Q: What is the target, and where does the binder sit?

A: It is a DUF2914 domain-containing protein from Gammaproteobacteria. A 65-residue minibinder lays two helices against several of its strands and adjoining loops. All structures and outcomes here are model predictions, untested by experiment.

Q: The target's sequence is: MTKYITHALFSLLLLAVSSVAYSAETVTDSETVLSDNIRRAIITDSIVKREPASDLSNTSISTDVSKVYLFTEVIGKAGTMITHRWFLDGKLEAEVVLKIGGNRWRTNSSKTLDPTMHLGSWQVEVVDEKNHAIALVNFNYGE

The starting binder is: DEEERFFRRIVEKFMNGQFSRRQAKQIYRWAKYYLKTYKVSPKVRKLILLFLKLYREKYGVEDDQ

Here is the predicted structure of the unmutated complex.
């Protein structure tokens, strides 16, 4: 009899773990536009060990954050380049050309954000060497 | 065609309600910029114009710059 009571307690613990796991929803997947050449495109406030430490894509970023990155994982573009173009409310604010060294290449650009100048809706366009769009990522600053 | 598929995804995501109104507005501005800035194939041009039309049908016309 005691043996079966112990198994029932384990079942309850598993249910609790399952509940926590279901809360990991992906808002960024619905609004980020990717291509076969960009496996991931992620707005983050920190790069750790060559990976984004957070995903702030398609969110409103707090004005306490003073620098953000667009992380891109590039596929099938070895020996070419991509360009990250940063737009604030439709106005081009920065352009970064990134050389692609391998067939699966992680690279990023960054933008320093100033709450007196940079509040609003941001978009980062990613184009290939032919200026064809290969990703589009959105976020807001201070809204 | 990778560029064509990219813009087809934009149209599909918009039709499926996968952009917030705020983000759809930013994509609308960007798509007009893209059309003015880059040479695009007839198929890509058609897809961009379709997105612009669908956006205006859903949210109305604004005087744009």

How are replacements judged?

A: Each round alters the best binder so far, the incumbent, and is compared with it.

Q: First comes E2Q, in the binder's first helix, where Glu2 only grazes the target's Asn37. What happens?

A: It is predicted to be beneficial and is kept. Gln2 rests against the target's Ser35, and shedding a negative charge may help near the target's acidic Asp36.

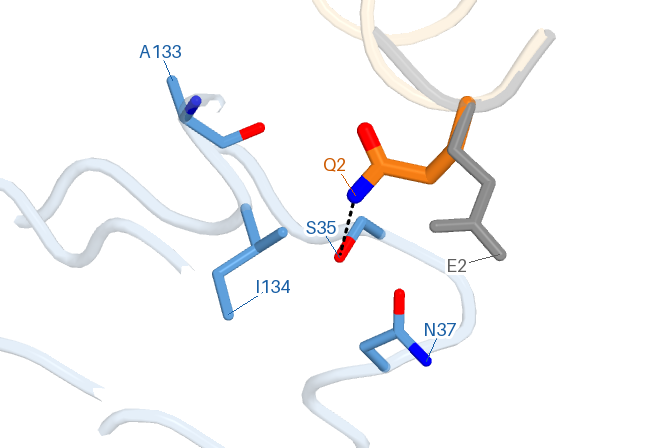
E2Q near the target's Ser35 and Asn37, with the old side chain gray, the new one orange and target residues blue. Here and below, any dashes link polar atoms that lie close in one sampled model; a bond that most other predictions lack is treated as absent in the text.

Q: In the same helix, Arg9 lies against the target's Val33 and hydrogen-bonds to the backbone of its Leu34. What does R9F do?

A: It is predicted to diminish binding sharply. Phe9 hardly reaches either residue, suggesting that a rigid ring fits poorly where a flexible chain lay.

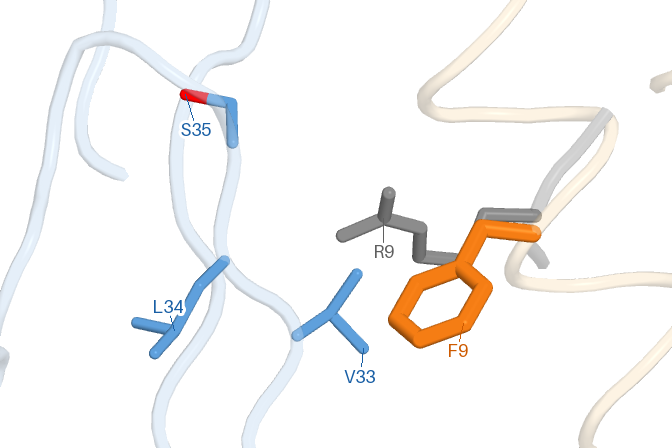
R9F beside the target's Val33 and Leu34.

Q: Gln26, in the second helix, contacts the target's Ser121 and Gln123. How does Q26L fare?

A: It outperforms the incumbent in silico and is carried forward. Leu26 stays against Ser121. A nonpolar side chain may be cheaper to bury on this strand, though no new contact explains the gain.

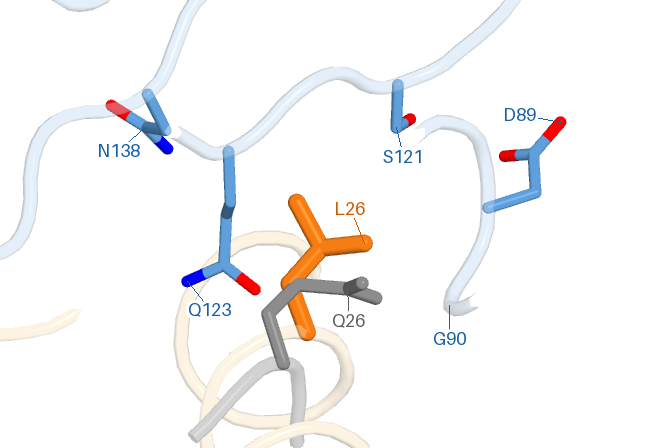
Q26L with the target's Ser121 and Gln123.

Q: Phe19, in the loop between the helices, covers the target's Glu31 and Val33. And F19L?

A: That is predicted to destabilize the complex. Leu19 keeps Glu31 but loses Val33, so the ring's reach probably matters.

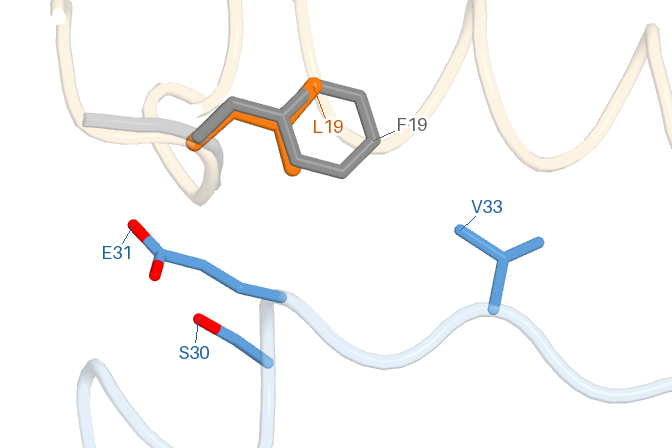
F19L near the target's Glu31 and Val33.

Q: What about R9L, given Arg9's hold on the target's Val33 and Leu34?

A: It is predicted to be neutral, so Arg9 stays. Leu9 keeps the Val33 contact without the hydrogen bond, which suggests that bond is dispensable.

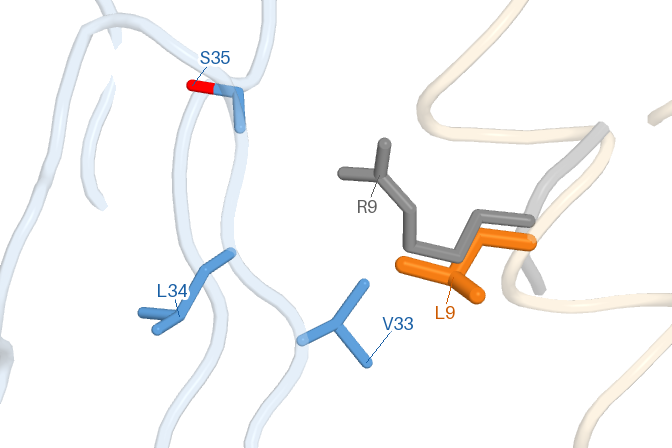
R9L beside the target's Val33 and Leu34.

Q: Ile27, in the second helix, leans on the target's Leu136. What follows from I27Y?

A: The variant scores below the incumbent. Tyr27 hydrogen-bonds to the target's backbone at Glu31 and Leu136 and touches Val33, but the binder's Arg9 loses Val33 and its Gln23 loses a bond to Glu31. The large ring may crowd its neighbors.

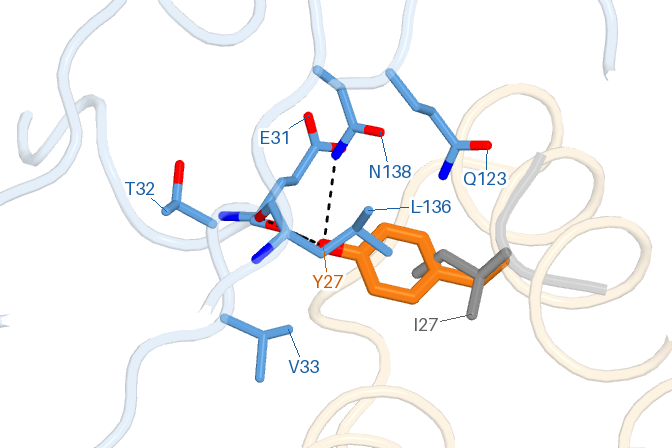
I27Y among the target's Glu31, Val33 and Leu136.

Q: Arg22, early in that helix, hydrogen-bonds to the target's Ser121 and Asn140 and forms a salt bridge with its Glu143. And R22V?

A: It is predicted to be deleterious. Val22 merely brushes Ser121, being too short and nonpolar to make those links.

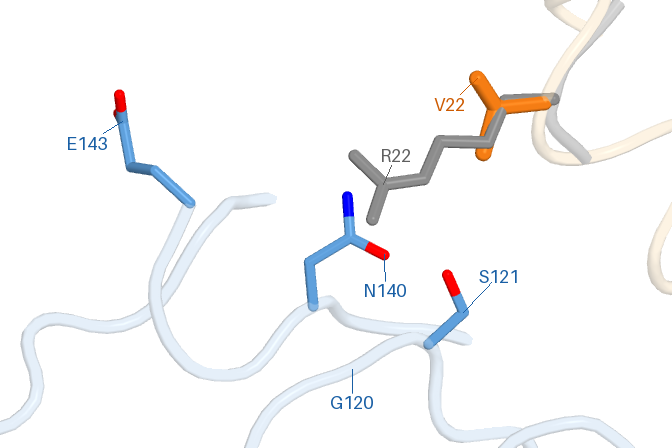
R22V with the target's Ser121, Asn140 and Glu143.

Q: R9T and Y34L come together. Arg9 meets the target's Val33 and Leu34, while Tyr34, in the second helix, rests on its Ala133 and hydrogen-bonds to the backbone there and at Asn131. What results?

A: The pair underperforms badly in silico. Thr9 retains only Val33, Leu34 of the binder scarcely meets the target's Glu125, and the binder's Tyr38 loses Glu125. The lost tyrosine bonds are a plausible cause, but neither replacement is isolated.

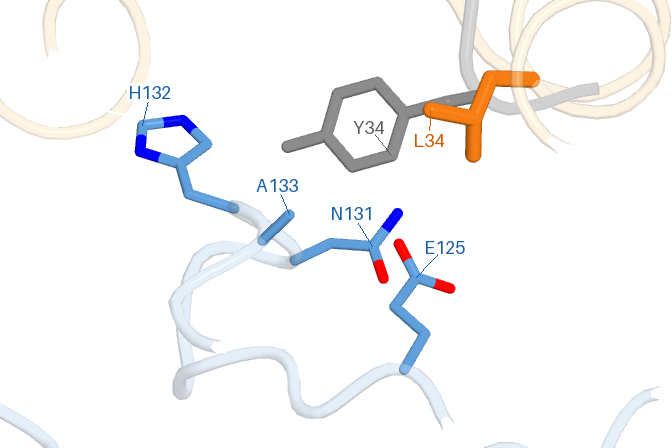
Y34L near the target's Glu125, Asn131 and Ala133.

Q: Gln18, in the connecting loop, skims the target's Ser30 and Glu31. What does Q18N do?

A: It scores level with the incumbent and is not kept. Asn18 is just as peripheral, so shortening the chain probably costs little.

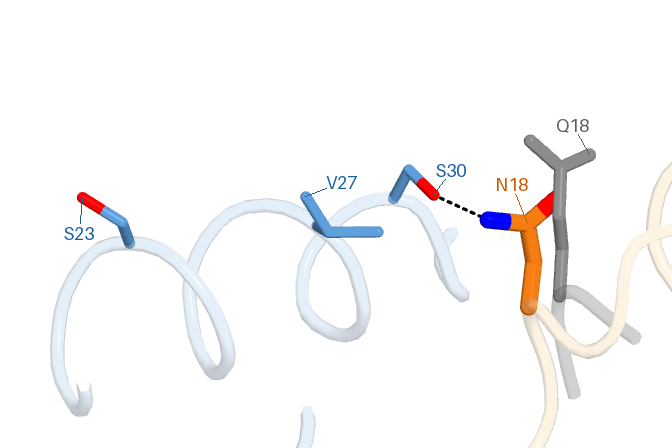
Q18N near the target's Ser30.

Q: Next, Q18L changes that lightly engaged residue, and F6R changes Phe6, which nestles from the first helix among the target's Val33, Leu34, Ala133, Ile134 and Ala135. How do they fare?

A: Together they are predicted to destabilize the complex severely, and no reliable binding arrangement emerges. A charge in that hydrophobic patch is the likelier cause, although Q18L cannot be cleared.

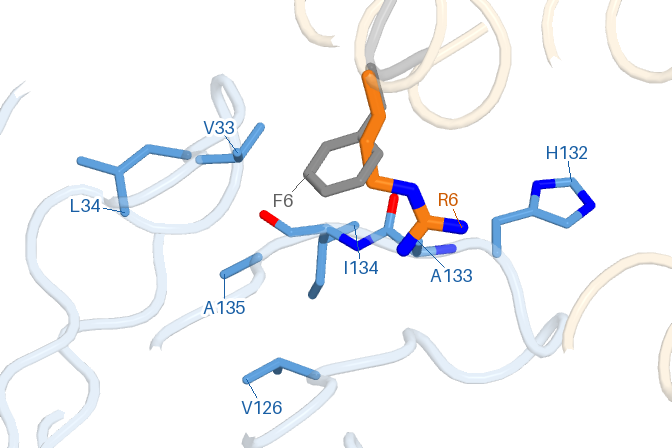
F6R, laid onto the earlier design's pose, among the target's Val33, Leu34, Ala133, Ile134 and Ala135.

Q: Y34F removes the hydroxyl from Tyr34, which bonds to the target's backbone at Asn131 and Ala133. What is the effect?

A: It scores far below the incumbent. Phe34 touches Ala133 and Glu125, but the hydrogen bonds vanish and the binder's Tyr38 again loses Glu125. The hydroxyl seems to anchor this end of the interface.

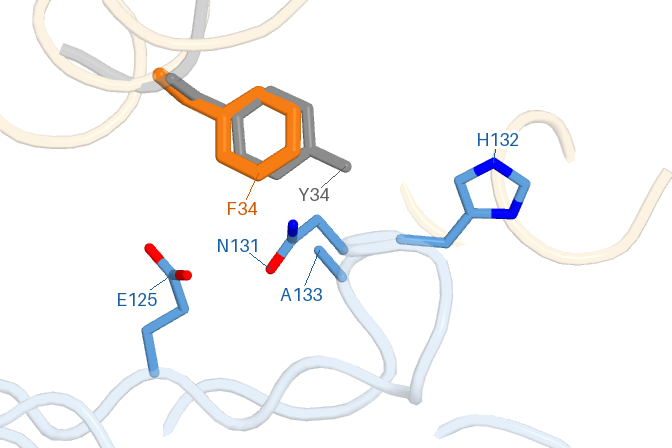
Y34F with the target's Glu125, Asn131 and Ala133.

Q: Now R9K is paired with Q23N. Arg9 holds the target's Val33 and Leu34, and Gln23, in the second helix, contacts its Asn138 and bonds to its Glu31 backbone. What happens?

A: The pair is predicted to boost binding, and both replacements are kept. Lys9 preserves arginine's contacts, while Asn23 stays by Asn138 and bonds to the Glu31 side chain. The shorter amide may fit better, but the credit cannot be divided.

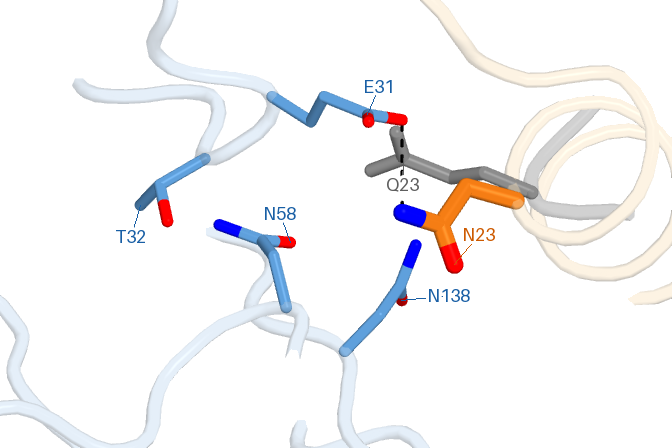
Q23N with the target's Glu31 and Asn138.

Q: Gln18 now lightly touches the target's Thr28 and Glu31. What about Q18G?

A: It is predicted to be neutral, and Gln18 remains. Gly18 only grazes Glu31, so a side chain here appears to add little.

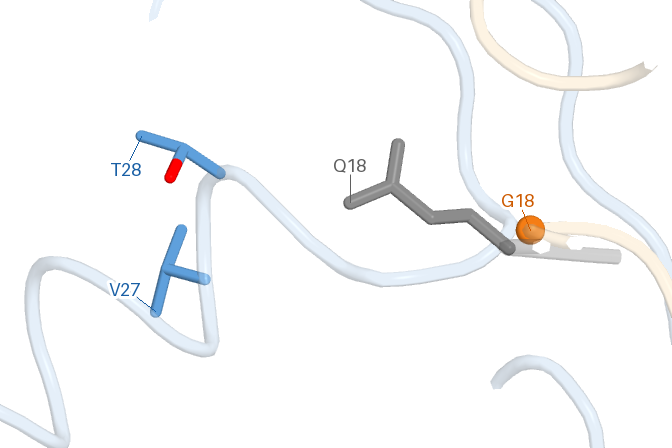
Q18G near the target's Val27 and Thr28.

Q: Arg5, in the first helix, forms a salt bridge with the target's Asp36. And R5N?

A: The variant scores about the same and is set aside. Asn5 has no lasting target contact, so the bridge may be worth little, as is common for charge pairs exposed to water.

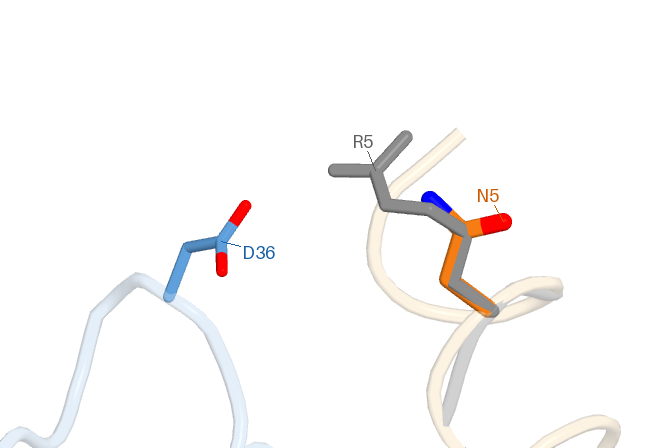
R5N near the target's Asp36.

Q: In this incumbent, Tyr34 rests on the target's Ala133 and bonds to its backbone. How does Y34F fare here?

A: It is predicted to be deleterious, though less heavily than before. Phe34 keeps the contact without the bond, again pointing to the hydroxyl.

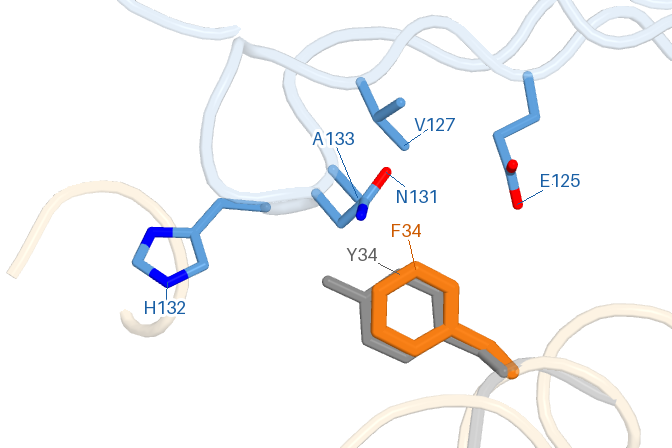
Y34F with the target's Glu125, Asn131 and Ala133.

Q: Ile27 still leans on the target's Leu136. What does I27N do?

A: It is predicted to stabilize the complex and joins the incumbent. Asn27 hydrogen-bonds to the target's Gln123 and Asn138, and the binder's Asn23 also gains a bond to Asn138. A compact amide apparently serves these polar neighbors without tyrosine's bulk.

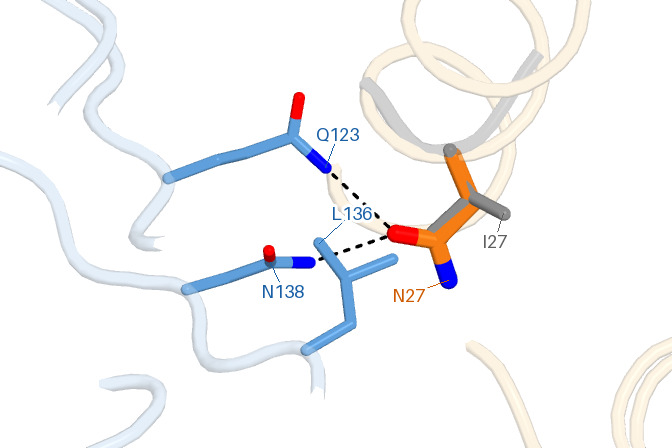
I27N with the target's Gln123, Leu136 and Asn138.

Q: W30F and Y33L both lie in the second helix. Trp30 bonds to the target's Glu125 and covers its Ala133 and Leu136, while Tyr33 meets its Phe87. What results?

A: The combination underperforms in silico. Phe30 covers the same residues but cannot donate the hydrogen bond, and Leu33 almost loses Phe87. Either loss could be responsible.

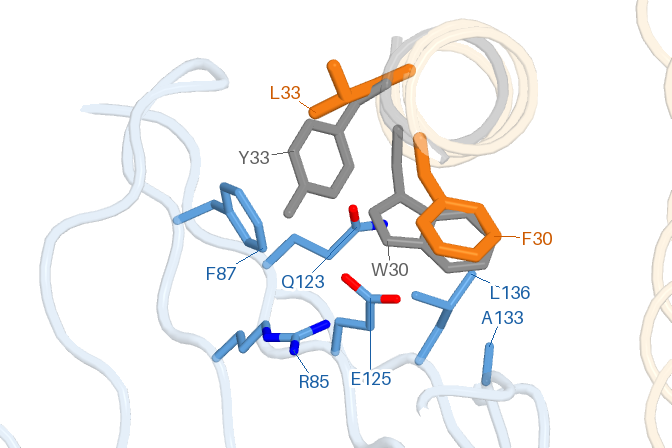
W30F and Y33L with the target's Phe87, Glu125, Ala133 and Leu136.

Q: Glu3, in the first helix, sits against the target's His132. And E3I?

A: It is predicted to diminish binding. Ile3 touches both His132 and Ala133, yet the binder's Tyr38 loses Glu125 and its Asn23 loses the bond to Asn138. The local contacts do not explain those losses.

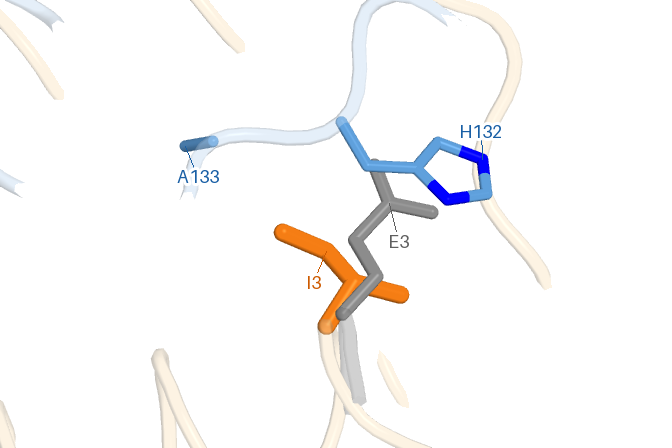
E3I beside the target's His132 and Ala133.

Q: Which design is best overall?

A: The one carrying E2Q, R9K, Q23N, Q26L and I27N. It scores far above the start, with a confidently predicted interface.

Its sequence is: DQEERFFRKIVEKFMNGQFSRRNAKLNYRWAKYYLKTYKVSPKVRKLILLFLKLYREKYGVEDDQ

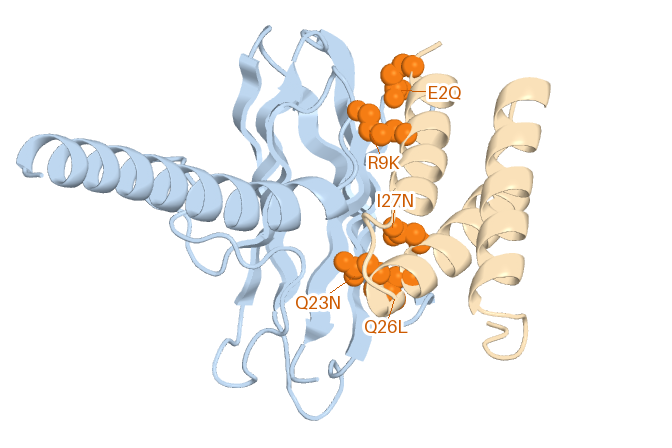
The final complex, with the target pale blue, the binder pale orange and side chains that differ from the start as orange spheres.

Q: What does this target want from a binder?

A: The predictions favor nonpolar cover around the target's Val33 and Ala133, supplied by the binder's Phe6 and Phe19, with well-placed hydrogen bonds alongside. On the binder, they favor tyrosine at 34 for the target's backbone, a small amide at 27, leucine at 26, long, charged arginine at 22, glutamine at 2 and glutamate at 3. Lys9 with Asn23, and Trp30 with Tyr33, are supported only as pairs, while positions 5 and 18 look tolerant. The predictions disfavor bulky rings at 9 and 27, smaller nonpolar side chains at 19 and 22, loss of the hydroxyl at 34 and, probably, a charge at 6.